# Reading a minibinder interface, mutation by mutation

The surface our binder covers has two parts: a helix with small and hydrophobic residues flanked by charges, and a neighbouring patch of strands and loops. It belongs to a nucleotidyltransferase family protein from an unclassified Caballeronia. The 94-residue minibinder meets it with two helices and a C-terminal tail.

Target sequence: MPETLRLKPSSALEAHRDDIRRIVAAHHAANVRVFGSALRGEDSQTSGIDILVDALPGATRLDLGAIQVELEELLGVRVDVLTS

Starting binder, our first lead: NNLSKEEIEGILRKIYAKEIKELVKKILKLPEASEKDKEEAEKMLEEVLKDKSITAKELLKNVKILQFVLENILGEEERKERIRKAKEIEKKLQ

Structure prediction before any mutation:
Amino acid sequence: MPETLRLKPSSALEAHRDDIRRIVAAHHAANVRVFGSALRGEDSQTSGIDILVDALPGATRLDLGAIQVELEELLGVRVDVLTS
Amino acid sequence: NNLSKEEIEGILRKIYAKEIKELVKKILKLPEASEKDKEEAEKMLEEVLKDKSITAKELLKNVKILQFVLENILGEEERKERIRKAKEIEKKLQ
């Protein structure tokens, strides 16, 4: 099969670690953490990714929304972004 | 017999700009929305109305961002509980 098959979320995270951090930092957040099924290796190709970030001073809900949308674009899977 | 790419682009830009306006109106009416949430939503709408060069793709991104904001405000208590649980089992990306 062509390499266009969708990666598991856990594999997509590994492939894109630097890009994920860059996107998060660009939107006034830091300390990216993964949880849920991807954390435990229980994910499948249809699993989403749950991400927790720390909002830096001045961050807004629009910043969090941008992180979510940009990560979904990058990773090709549903991403749910939470902040402390 | 078909719309050009430019005509389709124009139609989509109008649809998404209208949706952005509606979403911003909803956010402005929410008592749960902070002043910063409202200011940032208004700023995005102003940019959309001023700048004709914004692509339909970027406008759709703005629609998705505003949908996230609205849902995040409305589901705040559930999100707080999810965050508490997540901190117990998190894995850092370093």

Every structure and outcome here comes from computation, with nothing measured. Mutations are always in the binder.

## 1. N72D/K87E

The binder's Asn72 hydrogen-bonds to target Arg61, while its Lys87 grazes target Leu52 and Ser84. Would N72D/K87E be a stronger or a weaker candidate?

Neither; it is predicted to be equivalent. Asp72 forms a salt bridge with Arg61, and Glu87 stays peripheral. Trading one polar bond for another may gain little, and the starting design remains the current lead.

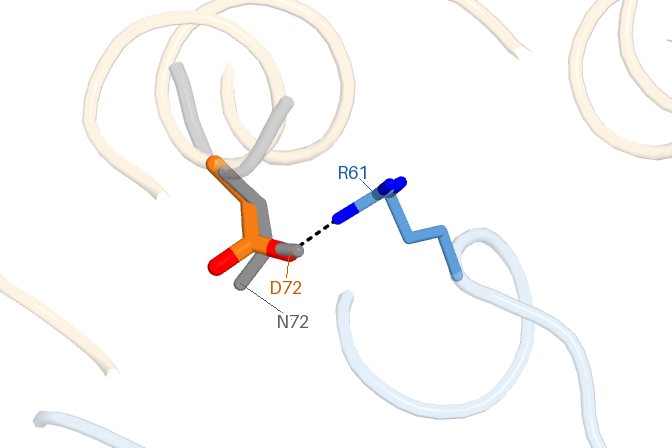
N72D beside target Arg61, with the old side chain gray, the new one orange and the target blue. In every panel, a dashed line is a polar contact in that particular model; some don't hold up in repeat predictions, and the text doesn't count them.

## 2. K61I/A86L

Binder Lys61 lies against target Val69 and pairs with Glu70; binder Ala86 rests on target Phe35. How would you characterise binding after K61I/A86L?

Essentially unchanged, by prediction. Ile61 keeps Val69 but loses the salt bridge, and the larger Leu86 finds no new partner. We keep the current lead.

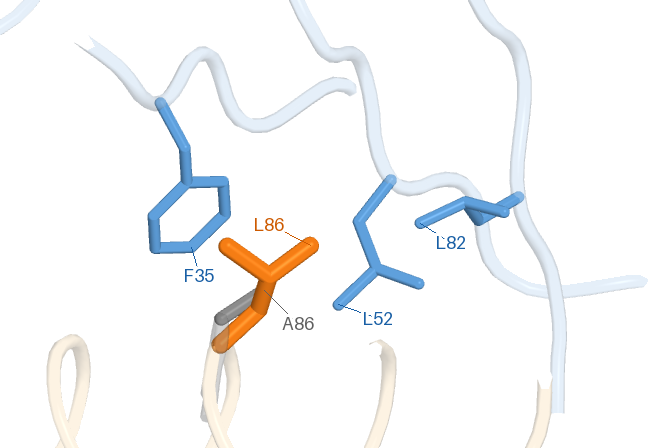
A86L with target Phe35, Leu52 and Leu82.

## 3. E76V/R82E

Binder Glu76 forms a salt bridge with target Arg61, and binder Arg82 with target Asp50 and Asp80. Does binding drop with E76V/R82E?

No, predicted binding holds steady, and the current lead stays. All those bridges vanish, which suggests they are dispensable, perhaps because exposed charges are nearly as comfortable in water.

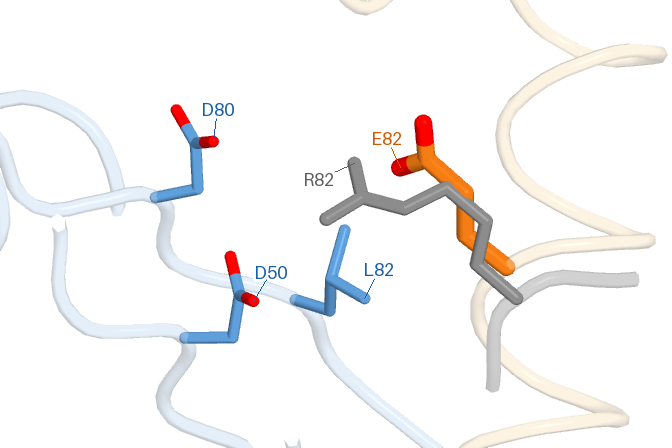
R82E with target Asp50, Asp80 and Leu82.

## 4. V69I/N72E

Binder Val69 nestles against target Arg61 and Leu62, and binder Asn72 bonds to that arginine. True or false: V69I/N72E weakens binding?

True, it is modelled as weaker and is discarded. Ile69 keeps both partners, but Glu72 hardly reaches Arg61, and the tail loses some contacts. Either longer side chain may fit poorly around the arginine.

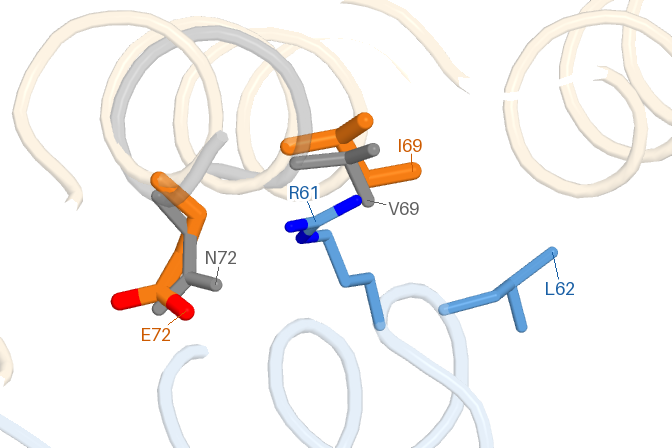
V69I/N72E with target Arg61 and Leu62.

## 5. F68P/A86D

Binder Phe68 covers Leu64, Gly65 and Gln68 on the target helix, and binder Ala86 touches target Phe35. Is F68P/A86D a stronger or a weaker candidate?

Far weaker, the prediction says, so we drop it. Pro68 loses Leu64, and binder Asn72 lets go of Arg61, although Asp86 gains a hydrogen bond to the backbone of target Gly36. Proline probably disturbs the binder's helix, but a charge beside Phe35 could also cost something.

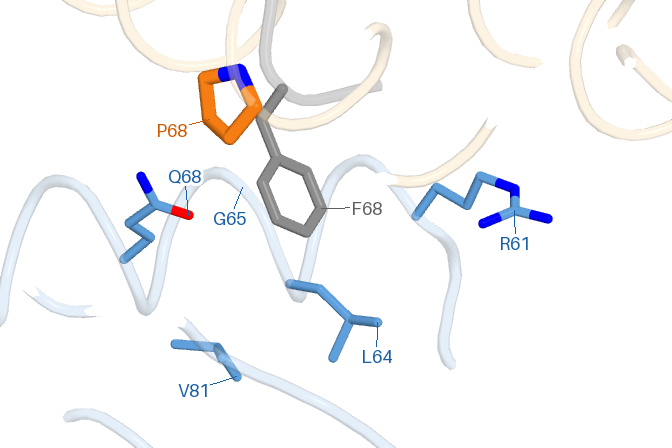
F68P with target Arg61, Leu64, Gly65, Gln68 and Val81.

## 6. K61R/L93F

Binder Lys61 pairs with target Glu70, and Leu93 in the tail contacts target Arg17, Ile20 and Val32. What becomes of binding with K61R/L93F?

The computed outcome is unchanged binding, leaving the current lead in place. Arg61 of the binder adds a bridge to target Glu73. Phe93 reaches target Leu13 and Val34 but loses a backbone bond to Val32, so gains and losses may cancel.

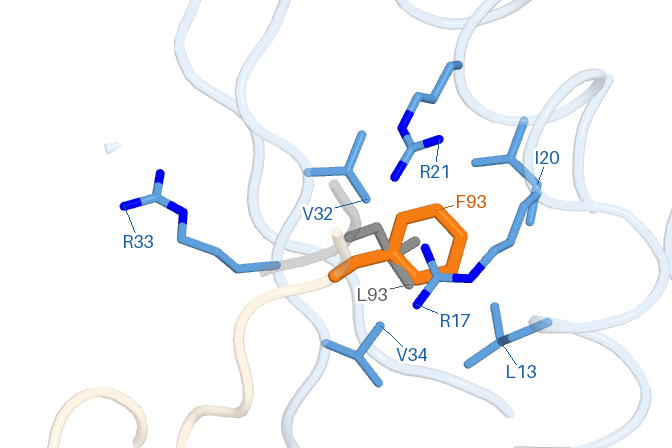
L93F with target Leu13, Arg17, Ile20, Val32 and Val34.

## 7. I83A/K91V

Binder Ile83 sits on target Leu52, Leu82, Thr83 and Ser84, while binder Lys91 shares a backbone hydrogen bond with target Val34. Does binding fall with I83A/K91V?

No, it is predicted to climb, and this becomes the current lead. Ala83 only brushes those partners, Val91 has no steady contact, and binder Lys87 settles on Ser84. The contacts offer little explanation; a smaller residue 83 might ease the helix's seating, but neither mutation is tested alone.

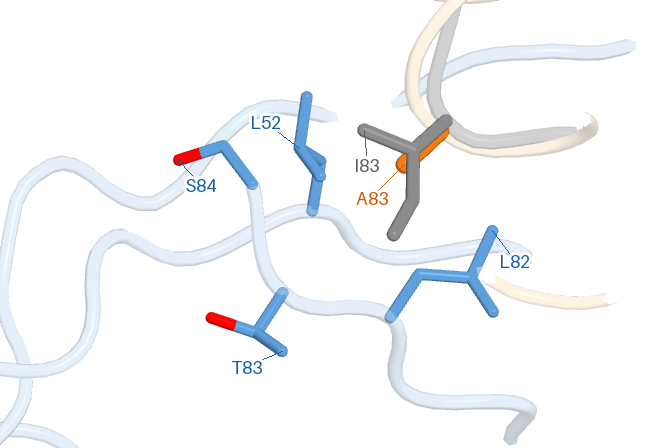
I83A with target Leu52, Leu82, Thr83 and Ser84.

## 8. A41F/R82Y

Binder Ala41 skims target Leu62; binder Arg82 bridges to target Asp80 and leans on Leu82. True or false: A41F/R82Y makes a weaker binder?

True, and by a wide predicted margin, so it is rejected. Phe41 presses on Leu62, and Tyr82 contacts target Phe35, Asp50 and Leu82, yet binder Asn72 no longer rests against Arg61. Step 3 tolerated losing the bridge, so aromatic bulk at either position is the likelier trouble.

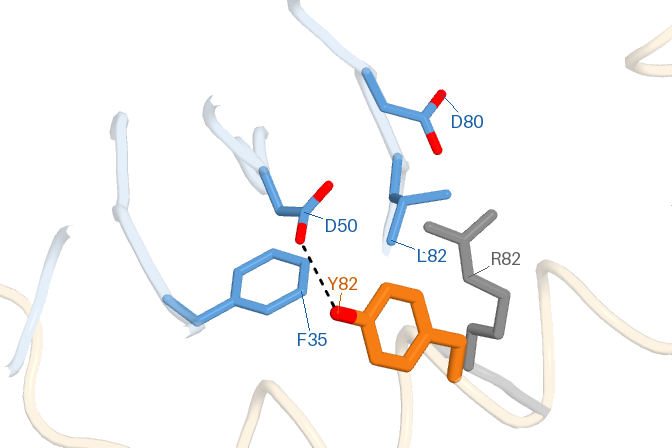
R82Y with target Phe35, Asp50, Asp80 and Leu82.

## 9. K36Y/I65M

Binder Lys36 touches target Thr60, and binder Ile65 spans target Leu62, Gly65, Ala66 and Val69. Would K36Y/I65M be stronger or weaker?

Neither, it seems from the model, and the current lead stands. Tyr36 keeps Thr60, and Met65 keeps all but Val69. One flexible hydrophobic chain can apparently cover this shallow patch about as well as a branched one.

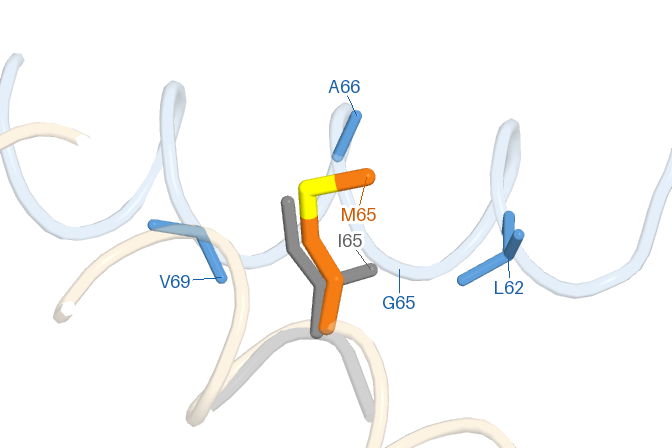
I65M with target Leu62, Gly65, Ala66 and Val69.

## 10. D37W/K87V

Binder Asp37 forms a salt bridge with target Arg61, and binder Lys87 lies on target Leu52 and Ser84. How should we describe binding with D37W/K87V?

Severely impaired, by prediction; we set it aside. Trp37 lies against Arg61 and Leu62, binder Asn72 loses its packing on Arg61, and Val87 barely reaches its partners. The large ring may crowd the arginine, though Val87 cannot be cleared.

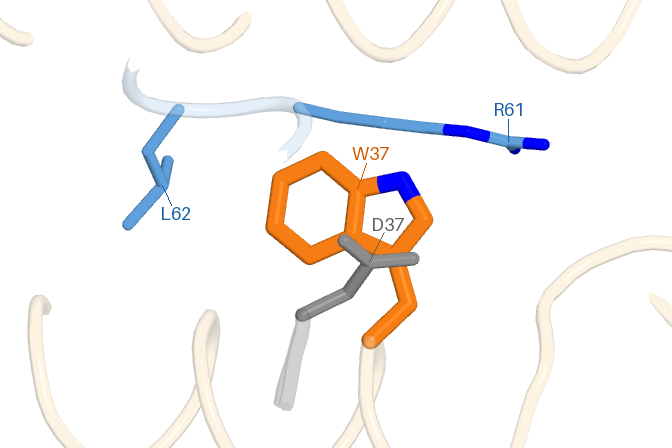
D37W with target Arg61 and Leu62.

## 11. E40F/E76D

Binder Glu40 rests on target Thr60 and Leu62, while binder Glu76 pairs with target Arg61. Does binding drop with E40F/E76D?

Yes, it is computed to drop sharply, and the current lead is retained. Both new residues keep the old partners, so the contacts do not explain it. Since position 76 accepted valine in step 3, suspicion leans toward the bulky Phe40.

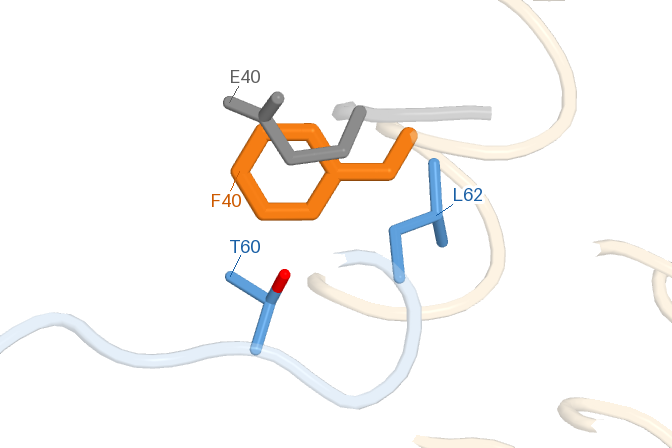
E40F with target Thr60 and Leu62.

## 12. N72D/K92F

Binder Asn72 hydrogen-bonds to target Arg61, and binder Lys92 has no steady partner. True or false: N72D/K92F weakens binding?

False, it is predicted to bind more strongly and becomes the current lead. Asp72 bridges to Arg61, Phe92 lies on target Val34 and Leu39, and binder Met44 regains target Leu62. Covering hydrophobic surface with the ring is a plausible reason, given the neutral result for N72D/K87E, but both mutations may contribute.

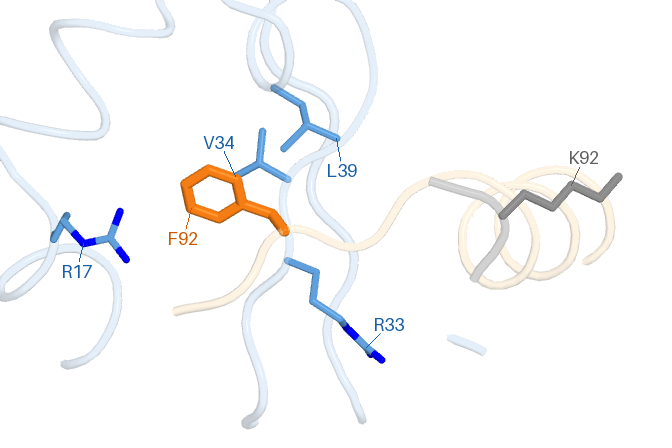
K92F, with the old binder overlaid on the new pose, near target Arg17, Arg33, Val34 and Leu39.

## 13. S34A/I73T

Binder Ser34 makes no lasting contact, while binder Ile73 flanks target Arg61. Is S34A/I73T a stronger or a weaker candidate?

Neither; it is modelled as equivalent and is not adopted. Ala34 and Thr73 only graze Arg61, but binder Asp37 and Asp72 add contacts with it, perhaps compensating.

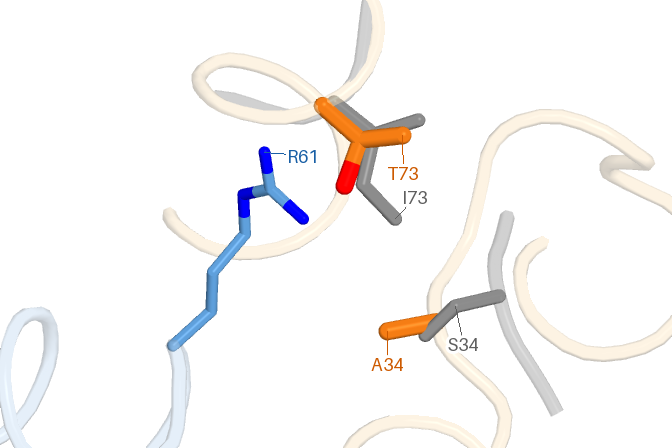
S34A/I73T around target Arg61.

## 14. I65V/E90R

Binder Ile65 covers target Leu62, Gly65 and Ala66, and binder Glu90 scarcely meets target Leu39. What is the binding outcome of I65V/E90R?

No real change is predicted, so the current lead stays. Val65 keeps the patch and adds target Val69, while Arg90 only skims target Arg33 and Val34. Position 65 again seems content with another hydrophobic residue.

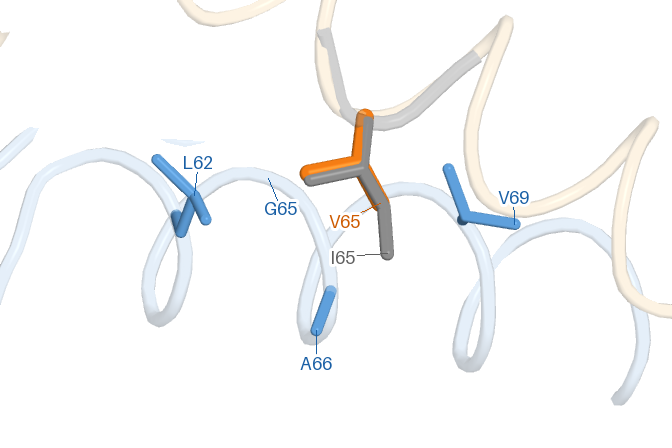
I65V with target Leu62, Gly65, Ala66 and Val69.

## 15. D37G/E90Y

Binder Asp37 pairs with target Arg61, and binder Glu90 sits loosely by target Leu39. Does binding decline with D37G/E90Y?

No, it is expected to hold, and we keep the current lead. Gly37 gives up the bridge, and Tyr90 lies on target Arg33. This suggests that step 10 suffered from something other than lost charge, possibly the tryptophan's size.

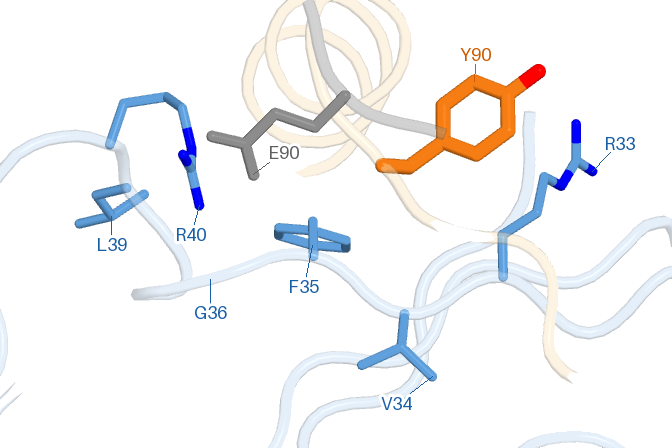
E90Y with target Arg33, Val34, Phe35 and Leu39.

## 16. K87F/V91I

In the current lead, Lys87 touches target Ser84 and Val91 now rests on target Arg33. True or false: K87F/V91I makes a weaker binder?

False; predicted binding barely shifts, and the pair is not kept. Ile91 holds the same partner, and Phe87 merely brushes Arg33, so the added hydrophobic bulk probably buries little.

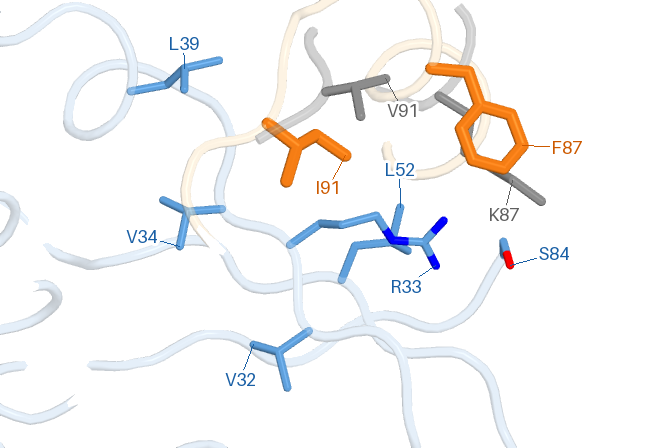
K87F/V91I with target Arg33, Val34, Leu52 and Ser84.

## 17. K61R/E90I

Binder Lys61 bridges to target Glu70, and binder Glu90 hardly contacts target Leu39. Would K61R/E90I be stronger or weaker?

Neither, by prediction, so the current lead holds. The new arginine pairs with target Glu73 instead, and Ile90 meets target Arg33. The tail gains backbone bonds while Phe92 loses target Val34, apparently an even exchange.

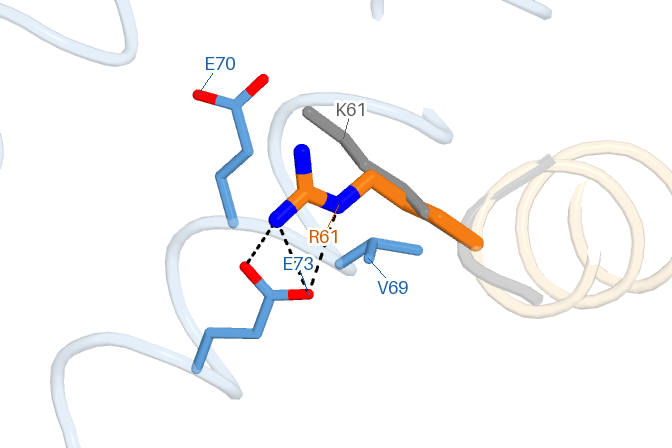
K61R with target Val69, Glu70 and Glu73.

## What this target asks of a binder

The best design comes from step 12 and carries N72D/I83A/K91V/K92F. It is predicted to bind better than the start, with a confidently modelled interface.

Final sequence: NNLSKEEIEGILRKIYAKEIKELVKKILKLPEASEKDKEEAEKMLEEVLKDKSITAKELLKNVKILQFVLEDILGEEERKERARKAKEIEVFLQ

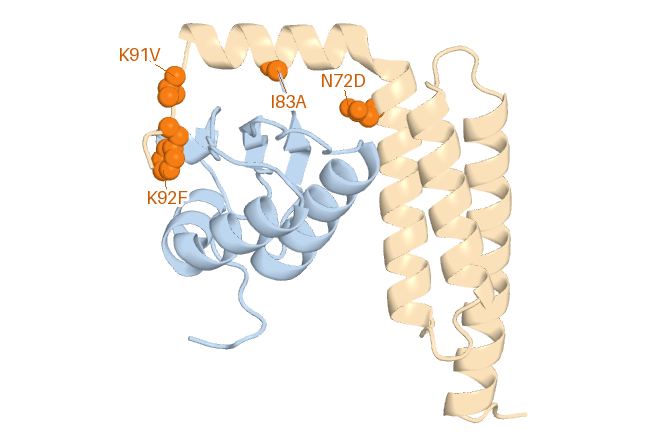
The final complex, with the target pale blue, the binder pale orange and the mutated side chains as orange spheres.

The predictions favor a hydrophobic face on an unbroken helix: binder Ile65, Phe68 and Val69 cover the target from Arg61 to Gln68, with valine or methionine also acceptable at 65. Target Arg61 is surrounded by binder Asp37, Asp72 and Glu76, although the bridge from either 37 or 76 can be spared. Across the strands and loops, the favored pairs are a small Ala83 with Val91, and an aromatic Phe92, over target Val34 and Leu39, with Asp72. Binder positions 61 and 90 accept varied chemistry.

The predictions argue against proline at binder position 68, the longer Ile69/Glu72 pair, and large aromatics at 37, 40, 41 or 82. Each warning comes from a double mutation, so individual blame remains an inference.